User: The target is a SET domain-containing protein from the Parcubacteria group: MARPHRPPQFKLRTRKSAAGIGLYAEEAIPKNRFVIEYWGKLVSDARAEKILGKYLFDLENGKHIAGGTRKNIARYINHSCRPNCESRTVGNRVYIFSIKKIKAGDELTYDYGEEYFDGFIKEVGCRCVKCA

The starting design is a 78-residue minibinder: SEERRRAFRELERVMMEYAREAKEELEREGFSPDNVQRALRRAVERLRRYAEERGIEITEEDVQELAEAFVDYVLEGQ

Computed backbone of the complex, before any changes:
């Protein structure tokens, strides 16, 4: 039985960033809190290979989330090698947690993983705070 | 089938009891991703034992659905 996706727990806003568009906290977010769910249509790995675009989240269970829908503002969370957030997969759902205190005005980031970094970020260059 | 639905509802009631207990602990320990996942793993282990002791068949699909319900409950308001 499909359950509704969980809305953002904190006020967030998209803004221009060094990596293009990023997602930013509009209020302080304590360490170790649920922040937002990354969501979209559930697709098989085979179907995901045929989808052109960069907003695919590998669930590592034979499926992906196709997160290119406008309602999934978590798609704007950029990569960092020193992130302040972390993703966790439960079943077919992905939850984003803070792992550091995040000040109002700070950009939310998480580590996209080696495969994404090697395939996409390597070609365009990492623009996170650490690598910039 | 109706027998499968009744079995699932029983498993759901039990898992939600585990979720309520876990949320109380998480309110004291914090809702870190590690703590939430640890609480979930423990609840799933307890659920599987409950099902085995009662002769209730539990599928991986059941566990997935109940794990999602568990996490939705503990994260509500957090």
């Amino acid at each position: 039985m499909a359950r509704p996706h969980r809305p953002p727990q904190f006020k967030l806003r998209t803004r221009k960033s060094a990596a293009g568009i990023g997602l930013y906290a509009e209020e302080a977010i304590p360490k170790n809190r649920f922040v937002i769910e990354y969501w979209g249509k559930l697709v098989s790995d085979a179907r995901a290979e045929k989808i052109l675009g960069k907003y695919l989240f590998d669930l590592e269970n034979g499926k992906h989330i196709a997160g290119g829908t406008r309602k999934n503002i978590a798609r704007y969370i950029n990569h960092s090698c020193r992130p302040n957030c972390e993703s966790r997969t439960v079943g077919n759902r992905v939850y984003i947690f803070s792992i550091k205190k995040i000040k109002a005005g700070d950009e939310l980031t998480y580590d996209y993983g080696e495969e994404y970094f090697d395939g996409f970020i390597k070609e365009v260059g990492c623009r996170c705070v650490k690598c910039a | 089938s109706e027998e499968r639905r009744r079995a699932f509802r029983e498993l759901e009631r039990v898992m939600m009891e585990y979720a309520r207990e876990a949320k109380e602990e998480l309110e004291r320990e914090g809702f870190s991703p590690d703590n939430v996942q640890r609480a979930l793993r423990r609840a799933v282990e307890r659920l599987r034992r409950y099902a085995e002791e009662r002769g209730i068949e539990i599928t991986e699909e059941d566990v997935q659905e109940l794990a999602e319900a568990f996490v939705d409950y503990v994260l509500e308001g957090q």

Where does it sit?

Model: Against a target surface of strands and loops. The binder's second helix meets target Arg88, Val90 and Phe97, while its third runs past Gly91, Arg93, Tyr95, Phe34 and Arg6. All structures and binding effects here come from computation, not measurement.

User: Binder Ser32, in a loop, rests against target Asn32. How would you describe the impact of Ser32 to Tyr on binding?

Model: Strongly negative, most likely. The mutant has no reliable predicted pose. The bulky ring may not fit where serine does.

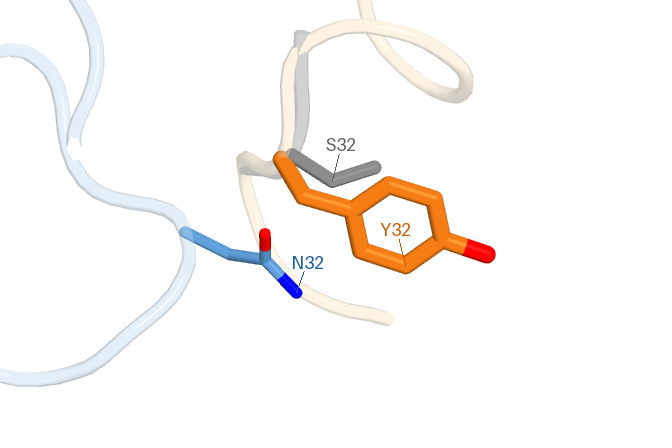
Ser32 to Tyr by target Asn32, overlaid on the earlier pose, with the old side chain gray, the new one orange and target residues blue. Each close-up shows one of several predicted models, with close polar atoms joined by dashes; only those that persist from model to model count as bonds in the text.

User: Binder Pro33, in helix 2, touches target Arg88 and Phe97, with a backbone hydrogen bond to Arg88. Is it correct to say that Pro33 to Ala outperforms the starting design?

Model: Yes, it is predicted to, and it becomes the working design. Alanine touches both residues, though the hydrogen bond goes, as does binder Leu75's contact with target Arg6. The contacts don't explain the gain; a smaller nonpolar group may simply sit more easily.

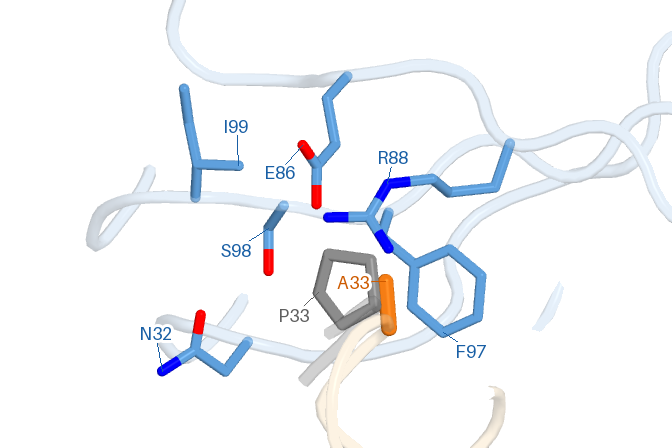
Pro33 to Ala near target Arg88 and Phe97.

User: Binder Asp72, in helix 3, forms salt bridges with target Arg6 and Arg93 and a backbone hydrogen bond to Arg6. Does Asp72 to Glu give better affinity than the working design has?

Model: No, poorer predicted affinity. Glutamate keeps both bridges and hydrogen-bonds to target Tyr95, but loses the backbone bond and approaches target Glu37. The extra length probably brings like charges too close.

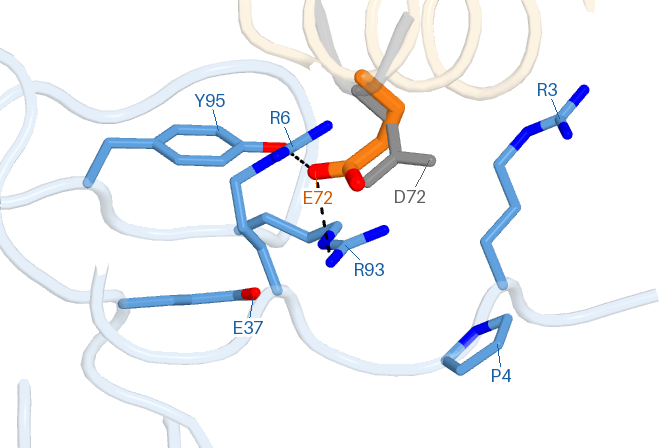
Asp72 to Glu among target Arg6, Glu37, Arg93 and Tyr95.

User: Binder Gly77, in the tail, makes a backbone hydrogen bond to target Gln9. I would like to know how Gly77 to Gln compares in affinity.

Model: It falls short in the prediction. The bond is lost, and glutamine only grazes Gln9. The tail may need glycine's flexibility.

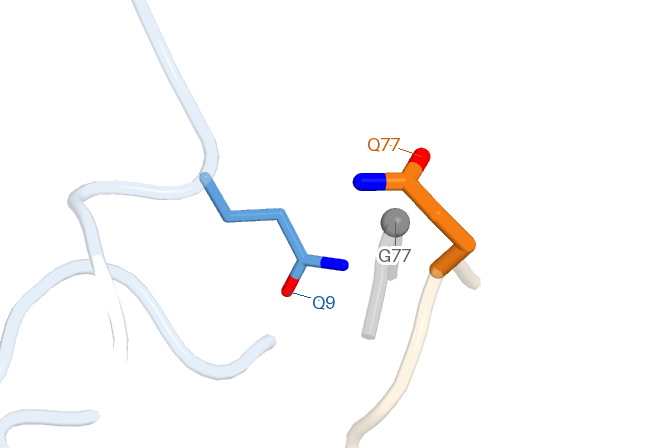
Gly77 to Gln beside target Gln9.

User: Binder Asp72 bridges target Arg6 and Arg93, and Leu75, also in helix 3, lies against target Phe34, Tyr95 and Phe97. What is the impact of Asp72 to Trp with Leu75 to Glu?

Model: Very negative, most likely, with no dependable pose. One swap removes the arginines' partner and the other puts a charge against aromatic rings. Either could be responsible.

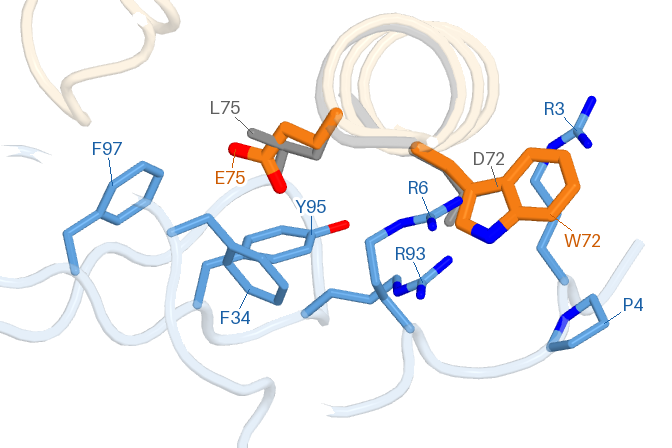
Asp72 to Trp and Leu75 to Glu, overlaid on the earlier pose, near target Arg6, Phe34, Arg93, Tyr95 and Phe97.

User: Binder Glu68, in helix 3, touches target Gly91 and Arg93 and hydrogen-bonds to the backbone of Asn92. Does Glu68 to Gln outperform the working design?

Model: No, it is predicted to underperform badly. Glutamine keeps those contacts, but the pose shifts and binder Asp72 and Glu76 lose their side-chain contacts with target Arg6. Negative charge may help position the helix on this arginine-rich surface.

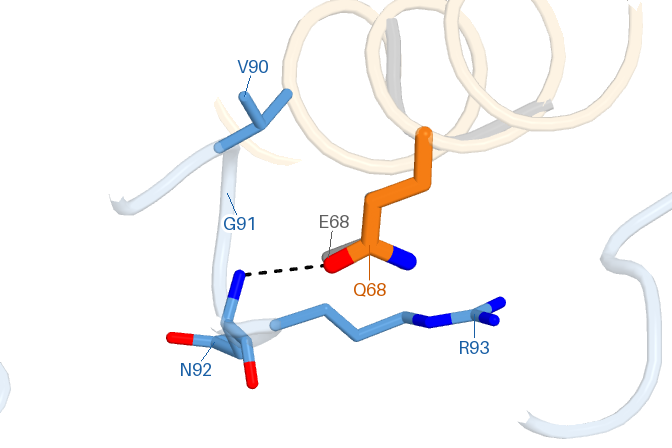
Glu68 to Gln near target Gly91, Asn92 and Arg93.

User: Binder Ala33 sits against target Arg88 and Phe97. Does Ala33 to Met improve affinity?

Model: No, the computed affinity is much poorer. Methionine keeps both contacts and reaches target Glu86, but probably crowds a tight spot. More contact need not mean a better fit.

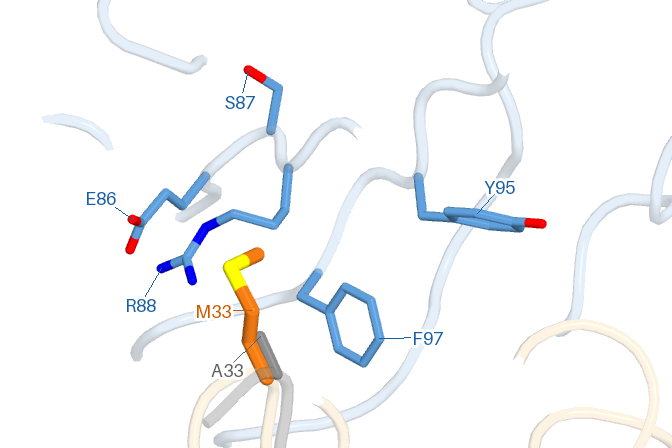
Ala33 to Met near target Glu86, Arg88 and Phe97.

User: Binder Glu12, in helix 1, forms a salt bridge with target Arg3, and binder Ser32 touches target Asn32. How does Glu12 to Tyr with Ser32 to Asn compare?

Model: It is expected to fall short. The new asparagine still touches target Asn32, but tyrosine finds no lasting partner, and binder Ala69 also leaves Arg3. Losing the bridge may matter, though the swaps can't be separated.

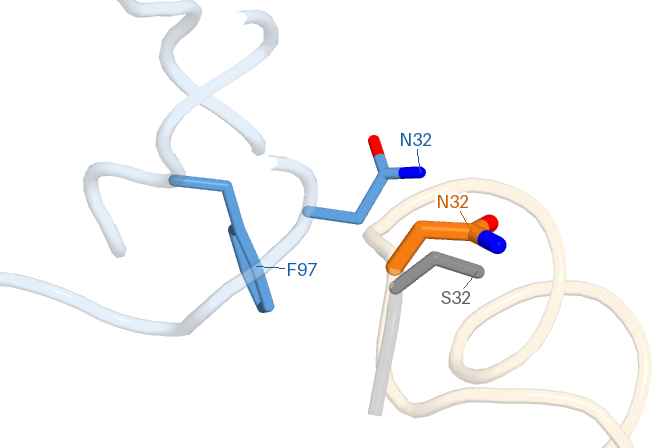
Ser32 to Asn near target Asn32 and Phe97.

User: Binder Ala33 contacts target Arg88 and Phe97, while Glu68 contacts target Gly91, Asn92 and Arg93. How would you describe the impact of Ala33 to Pro with Glu68 to Thr?

Model: Negative, most likely. Proline keeps alanine's contacts. Threonine touches target Val90 and Arg93 without the bond to Asn92, and target Arg3 trades binder Glu12 for Asp72 as its salt-bridge partner. Restoring the less favored proline and removing the acid could both contribute.

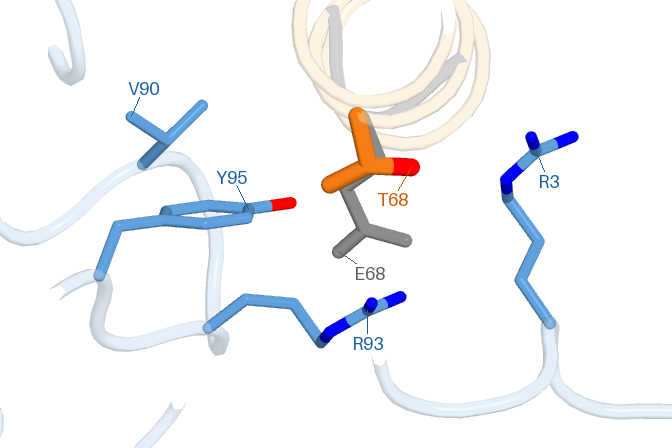
Glu68 to Thr near target Val90 and Arg93, with the old binder overlaid on the new pose.

User: Binder Phe31, in a loop, only brushes target Asn32, Arg33, Phe34 and Phe97, and Glu68 lies against target Arg93. Is it correct that Phe31 to Tyr with Glu68 to Lys outperforms the working design?

Model: No, it does far worse in the prediction, which settles on no trustworthy pose. Lysine beside Arg93 could be repelled, but the tyrosine's share is unknown.

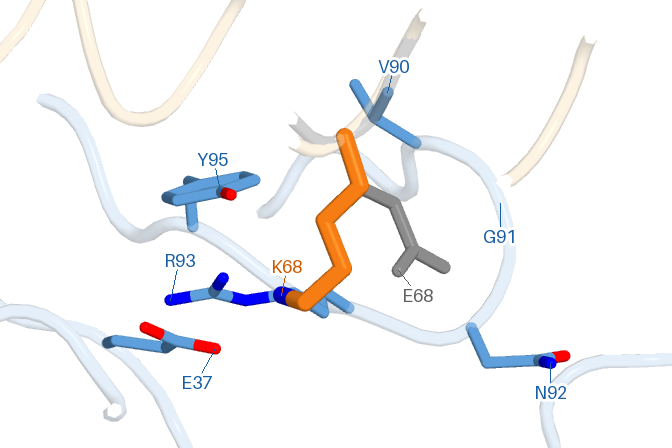
Glu68 to Lys, overlaid on the earlier pose, near target Asn92 and Arg93.

User: Binder Ala33 meets target Arg88 and Phe97, and Glu76, in the tail, touches target Arg6. Does Ala33 to Leu with Glu76 to Leu give better affinity?

Model: No, far poorer predicted affinity, and the placement is uncertain. Leucine may crowd position 33, as methionine seems to, and removing an acid near Arg6 could also hurt.

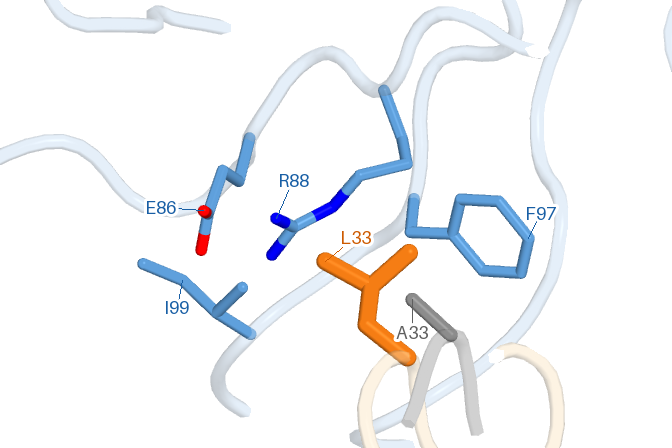
Ala33 to Leu near target Glu86, Arg88 and Phe97.

User: Binder Gln64, in helix 3, touches target Gly91, and the terminal Gln78 makes backbone hydrogen bonds to target Gln9 and Arg33. I would like to know how Gln64 to Asp with Gln78 to His compares.

Model: It is predicted to outperform the working design, so both swaps carry forward. Aspartate still touches Gly91, and histidine keeps only the bond to Arg33. Binder Leu75 regains target Arg6 as Glu76 slips away from it. Added negative charge may suit this surface, but the contacts offer no clear explanation, and neither swap can be credited alone.

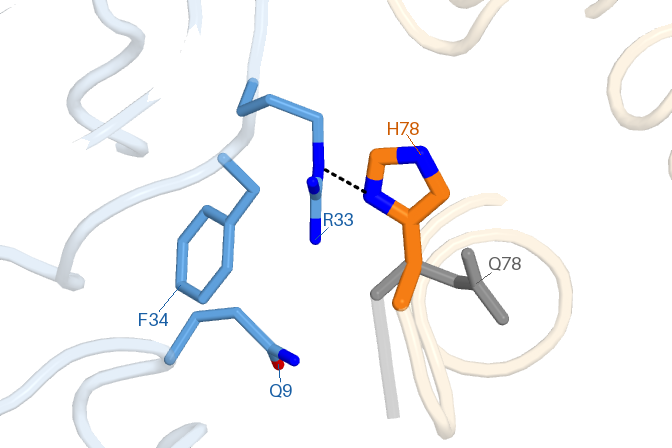
Gln78 to His near target Gln9, Arg33 and Phe34.

User: Binder Asp34, in helix 2, forms a salt bridge with target Arg88, and Asp72 now bridges target Arg3, Arg6 and Arg93. What is the impact of Asp34 to Val with Asp72 to Phe?

Model: Strongly negative, most likely. No convincing pose emerges. Neither nonpolar side chain can form a salt bridge, so the binder probably loses its charge pairing on both helices.

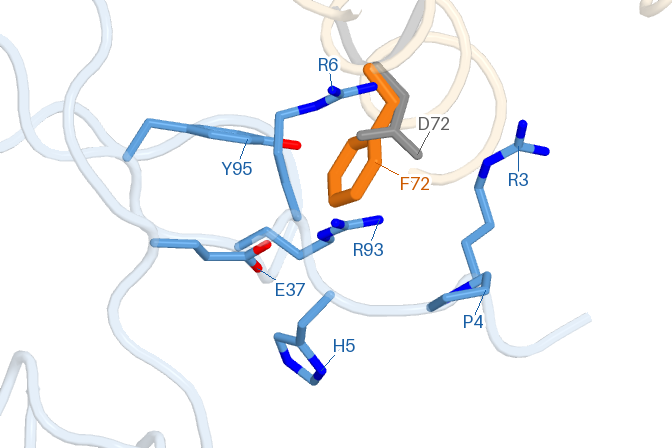
Asp72 to Phe, overlaid on the earlier pose, near target Arg3, Arg6 and Arg93.

User: Binder Leu75 nestles against target Arg6, Phe34, Tyr95 and Phe97, while Glu76 just skims Arg6. Does Leu75 to Trp with Glu76 to Ser outperform the working design?

Model: No, it is predicted to underperform by a wide margin, without a reliable pose. Tryptophan may be too big for leucine's place, although serine also removes a charge.

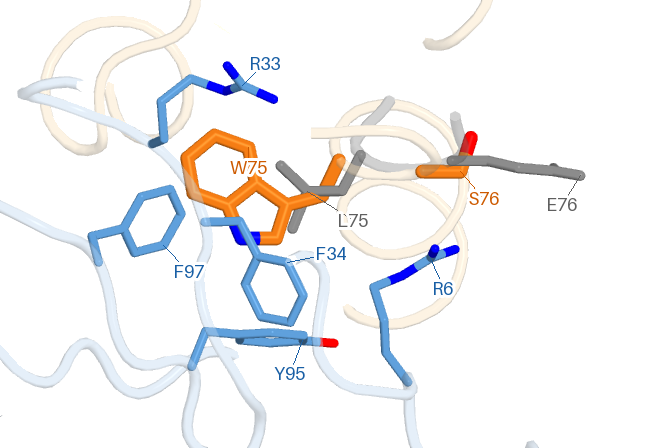
Leu75 to Trp and Glu76 to Ser, overlaid on the earlier pose, near target Arg6, Phe34, Tyr95 and Phe97.

User: Binder Gly77 now has only glancing contact with target Arg6 and Gln9. Does Gly77 to Lys give better affinity?

Model: No, poorer modelled affinity. Lysine hardly reaches Gln9, binder Leu75 loses target Arg6, and His78 loses its bond to target Arg33. As with glutamine, a side chain here may restrict the tail's shape.

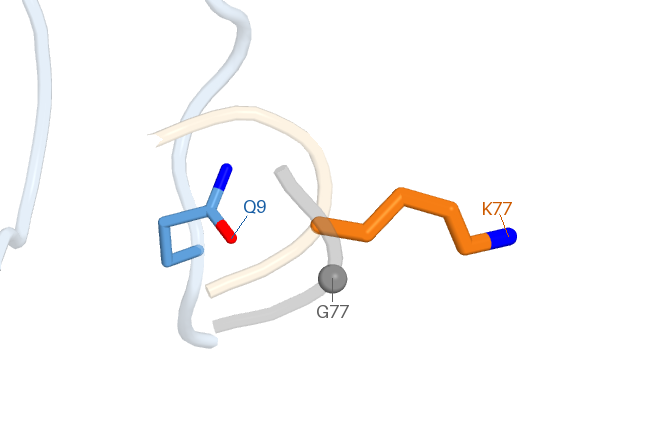
Gly77 to Lys beside target Gln9.

User: Binder Ala33 still touches target Arg88 and Phe97. How does Ala33 to Ser compare in affinity?

Model: It falls far short in the prediction. Serine keeps both contacts and hydrogen-bonds to target Glu86. However, binder Gln37 loses its hydrogen bond to target Arg88, and Asp72 loses its bridge to target Arg6 while gaining a bond to Tyr95. The hydroxyl may disturb the fit, suggesting that small size alone isn't enough.

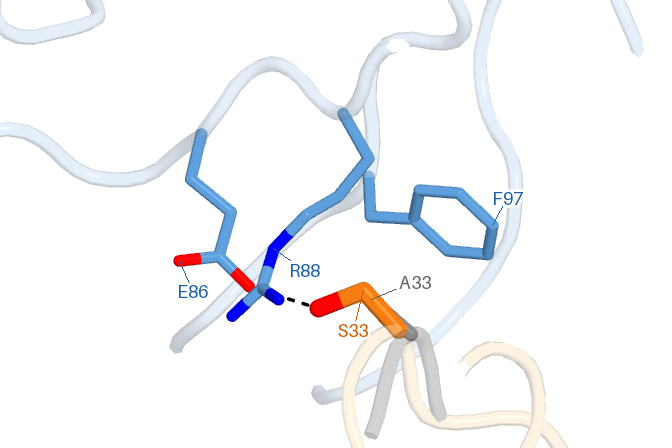
Ala33 to Ser near target Glu86, Arg88 and Phe97.

User: Binder Gln37, in helix 2, lies along target Arg88 and hydrogen-bonds to it. How would you describe the impact of Gln37 to Met?

Model: Positive, most likely, and this mutant becomes the working design. Methionine gives up the hydrogen bond but touches both Arg88 and target Val90. Covering the valine and arginine's nonpolar stem probably outweighs that loss, even with binder Asp34 now close to the like-charged target Glu86.

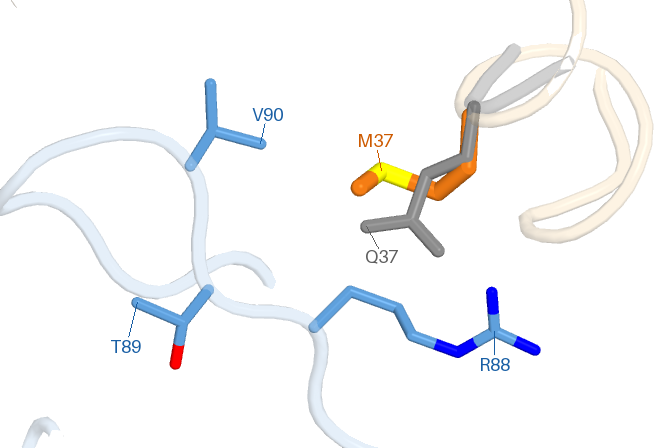
Gln37 to Met near target Arg88, Thr89 and Val90.

User: Binder Ala33 touches target Arg88 and Phe97, and Asp34 bridges Arg88 while lying near target Glu86. Is it correct that Ala33 to Val with Asp34 to Asn outperforms the working design?

Model: No, it is predicted to do much worse. Valine keeps alanine's contacts. Asparagine removes the repulsion from Glu86 but also the bridge to Arg88, and binder Asp72 switches a bridge from target Arg6 to Arg3. The lost charge pairing, valine's bulk or both may be responsible.

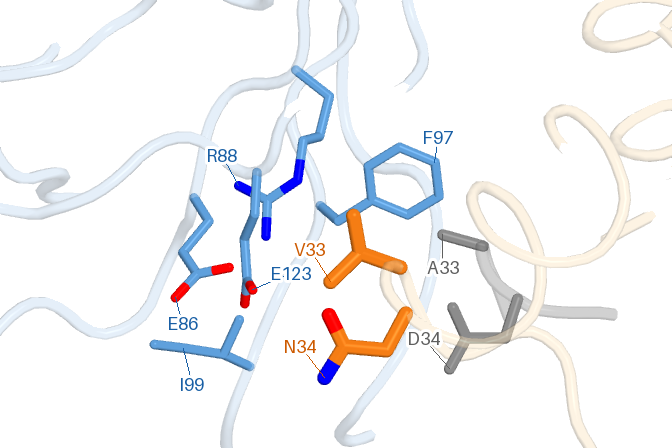
Ala33 to Val and Asp34 to Asn near target Glu86, Arg88 and Phe97.

User: Which design is best overall?

Model: The one carrying Pro33 to Ala, Gln37 to Met, Gln64 to Asp and Gln78 to His. It is predicted to bind far better than the start, with a confidently modelled interface.

Its sequence is: SEERRRAFRELERVMMEYAREAKEELEREGFSADNVMRALRRAVERLRRYAEERGIEITEEDVDELAEAFVDYVLEGH

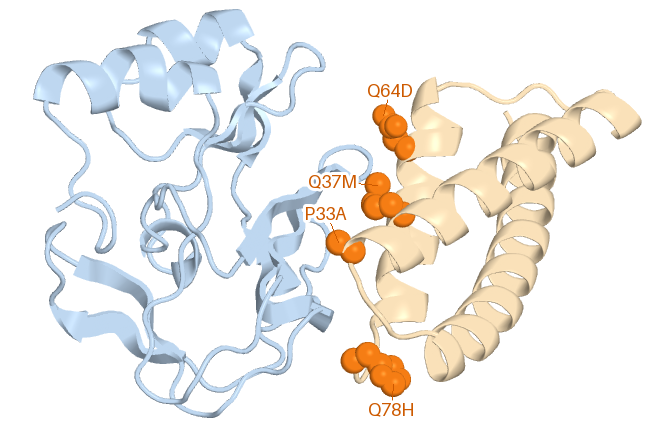
The final complex, with the target pale blue, the binder pale orange and the side chains that differ from the start as orange spheres.

User: What does this target want from a binder?

Model: The predictions favor acids facing its arginines, with well-fitted nonpolar groups between them. On binder helix 2, that means a small, nonpolar Ala33 against target Arg88 and Phe97, Asp34 pairing with Arg88, and Met37 joining Leu40 over target Val90.

On helix 3, they favor a charged Glu68 by target Asn92 and Arg93, the short Asp72 between target Arg6 and Arg93, and Leu75 against the aromatic patch of Phe34, Tyr95 and Phe97. Binder Val71 covers target Val90 and Tyr95, though neither it nor Leu40 is varied. Asp64 and His78 have support only as a pair.

They argue against a large ring at binder position 32, bulk or a hydroxyl at 33, losing the charge at 68, lengthening the acid at 72 and replacing Gly77. Removing Asp34 or putting charge or bulk at 75 also looks unfavorable, though that evidence comes only from paired swaps.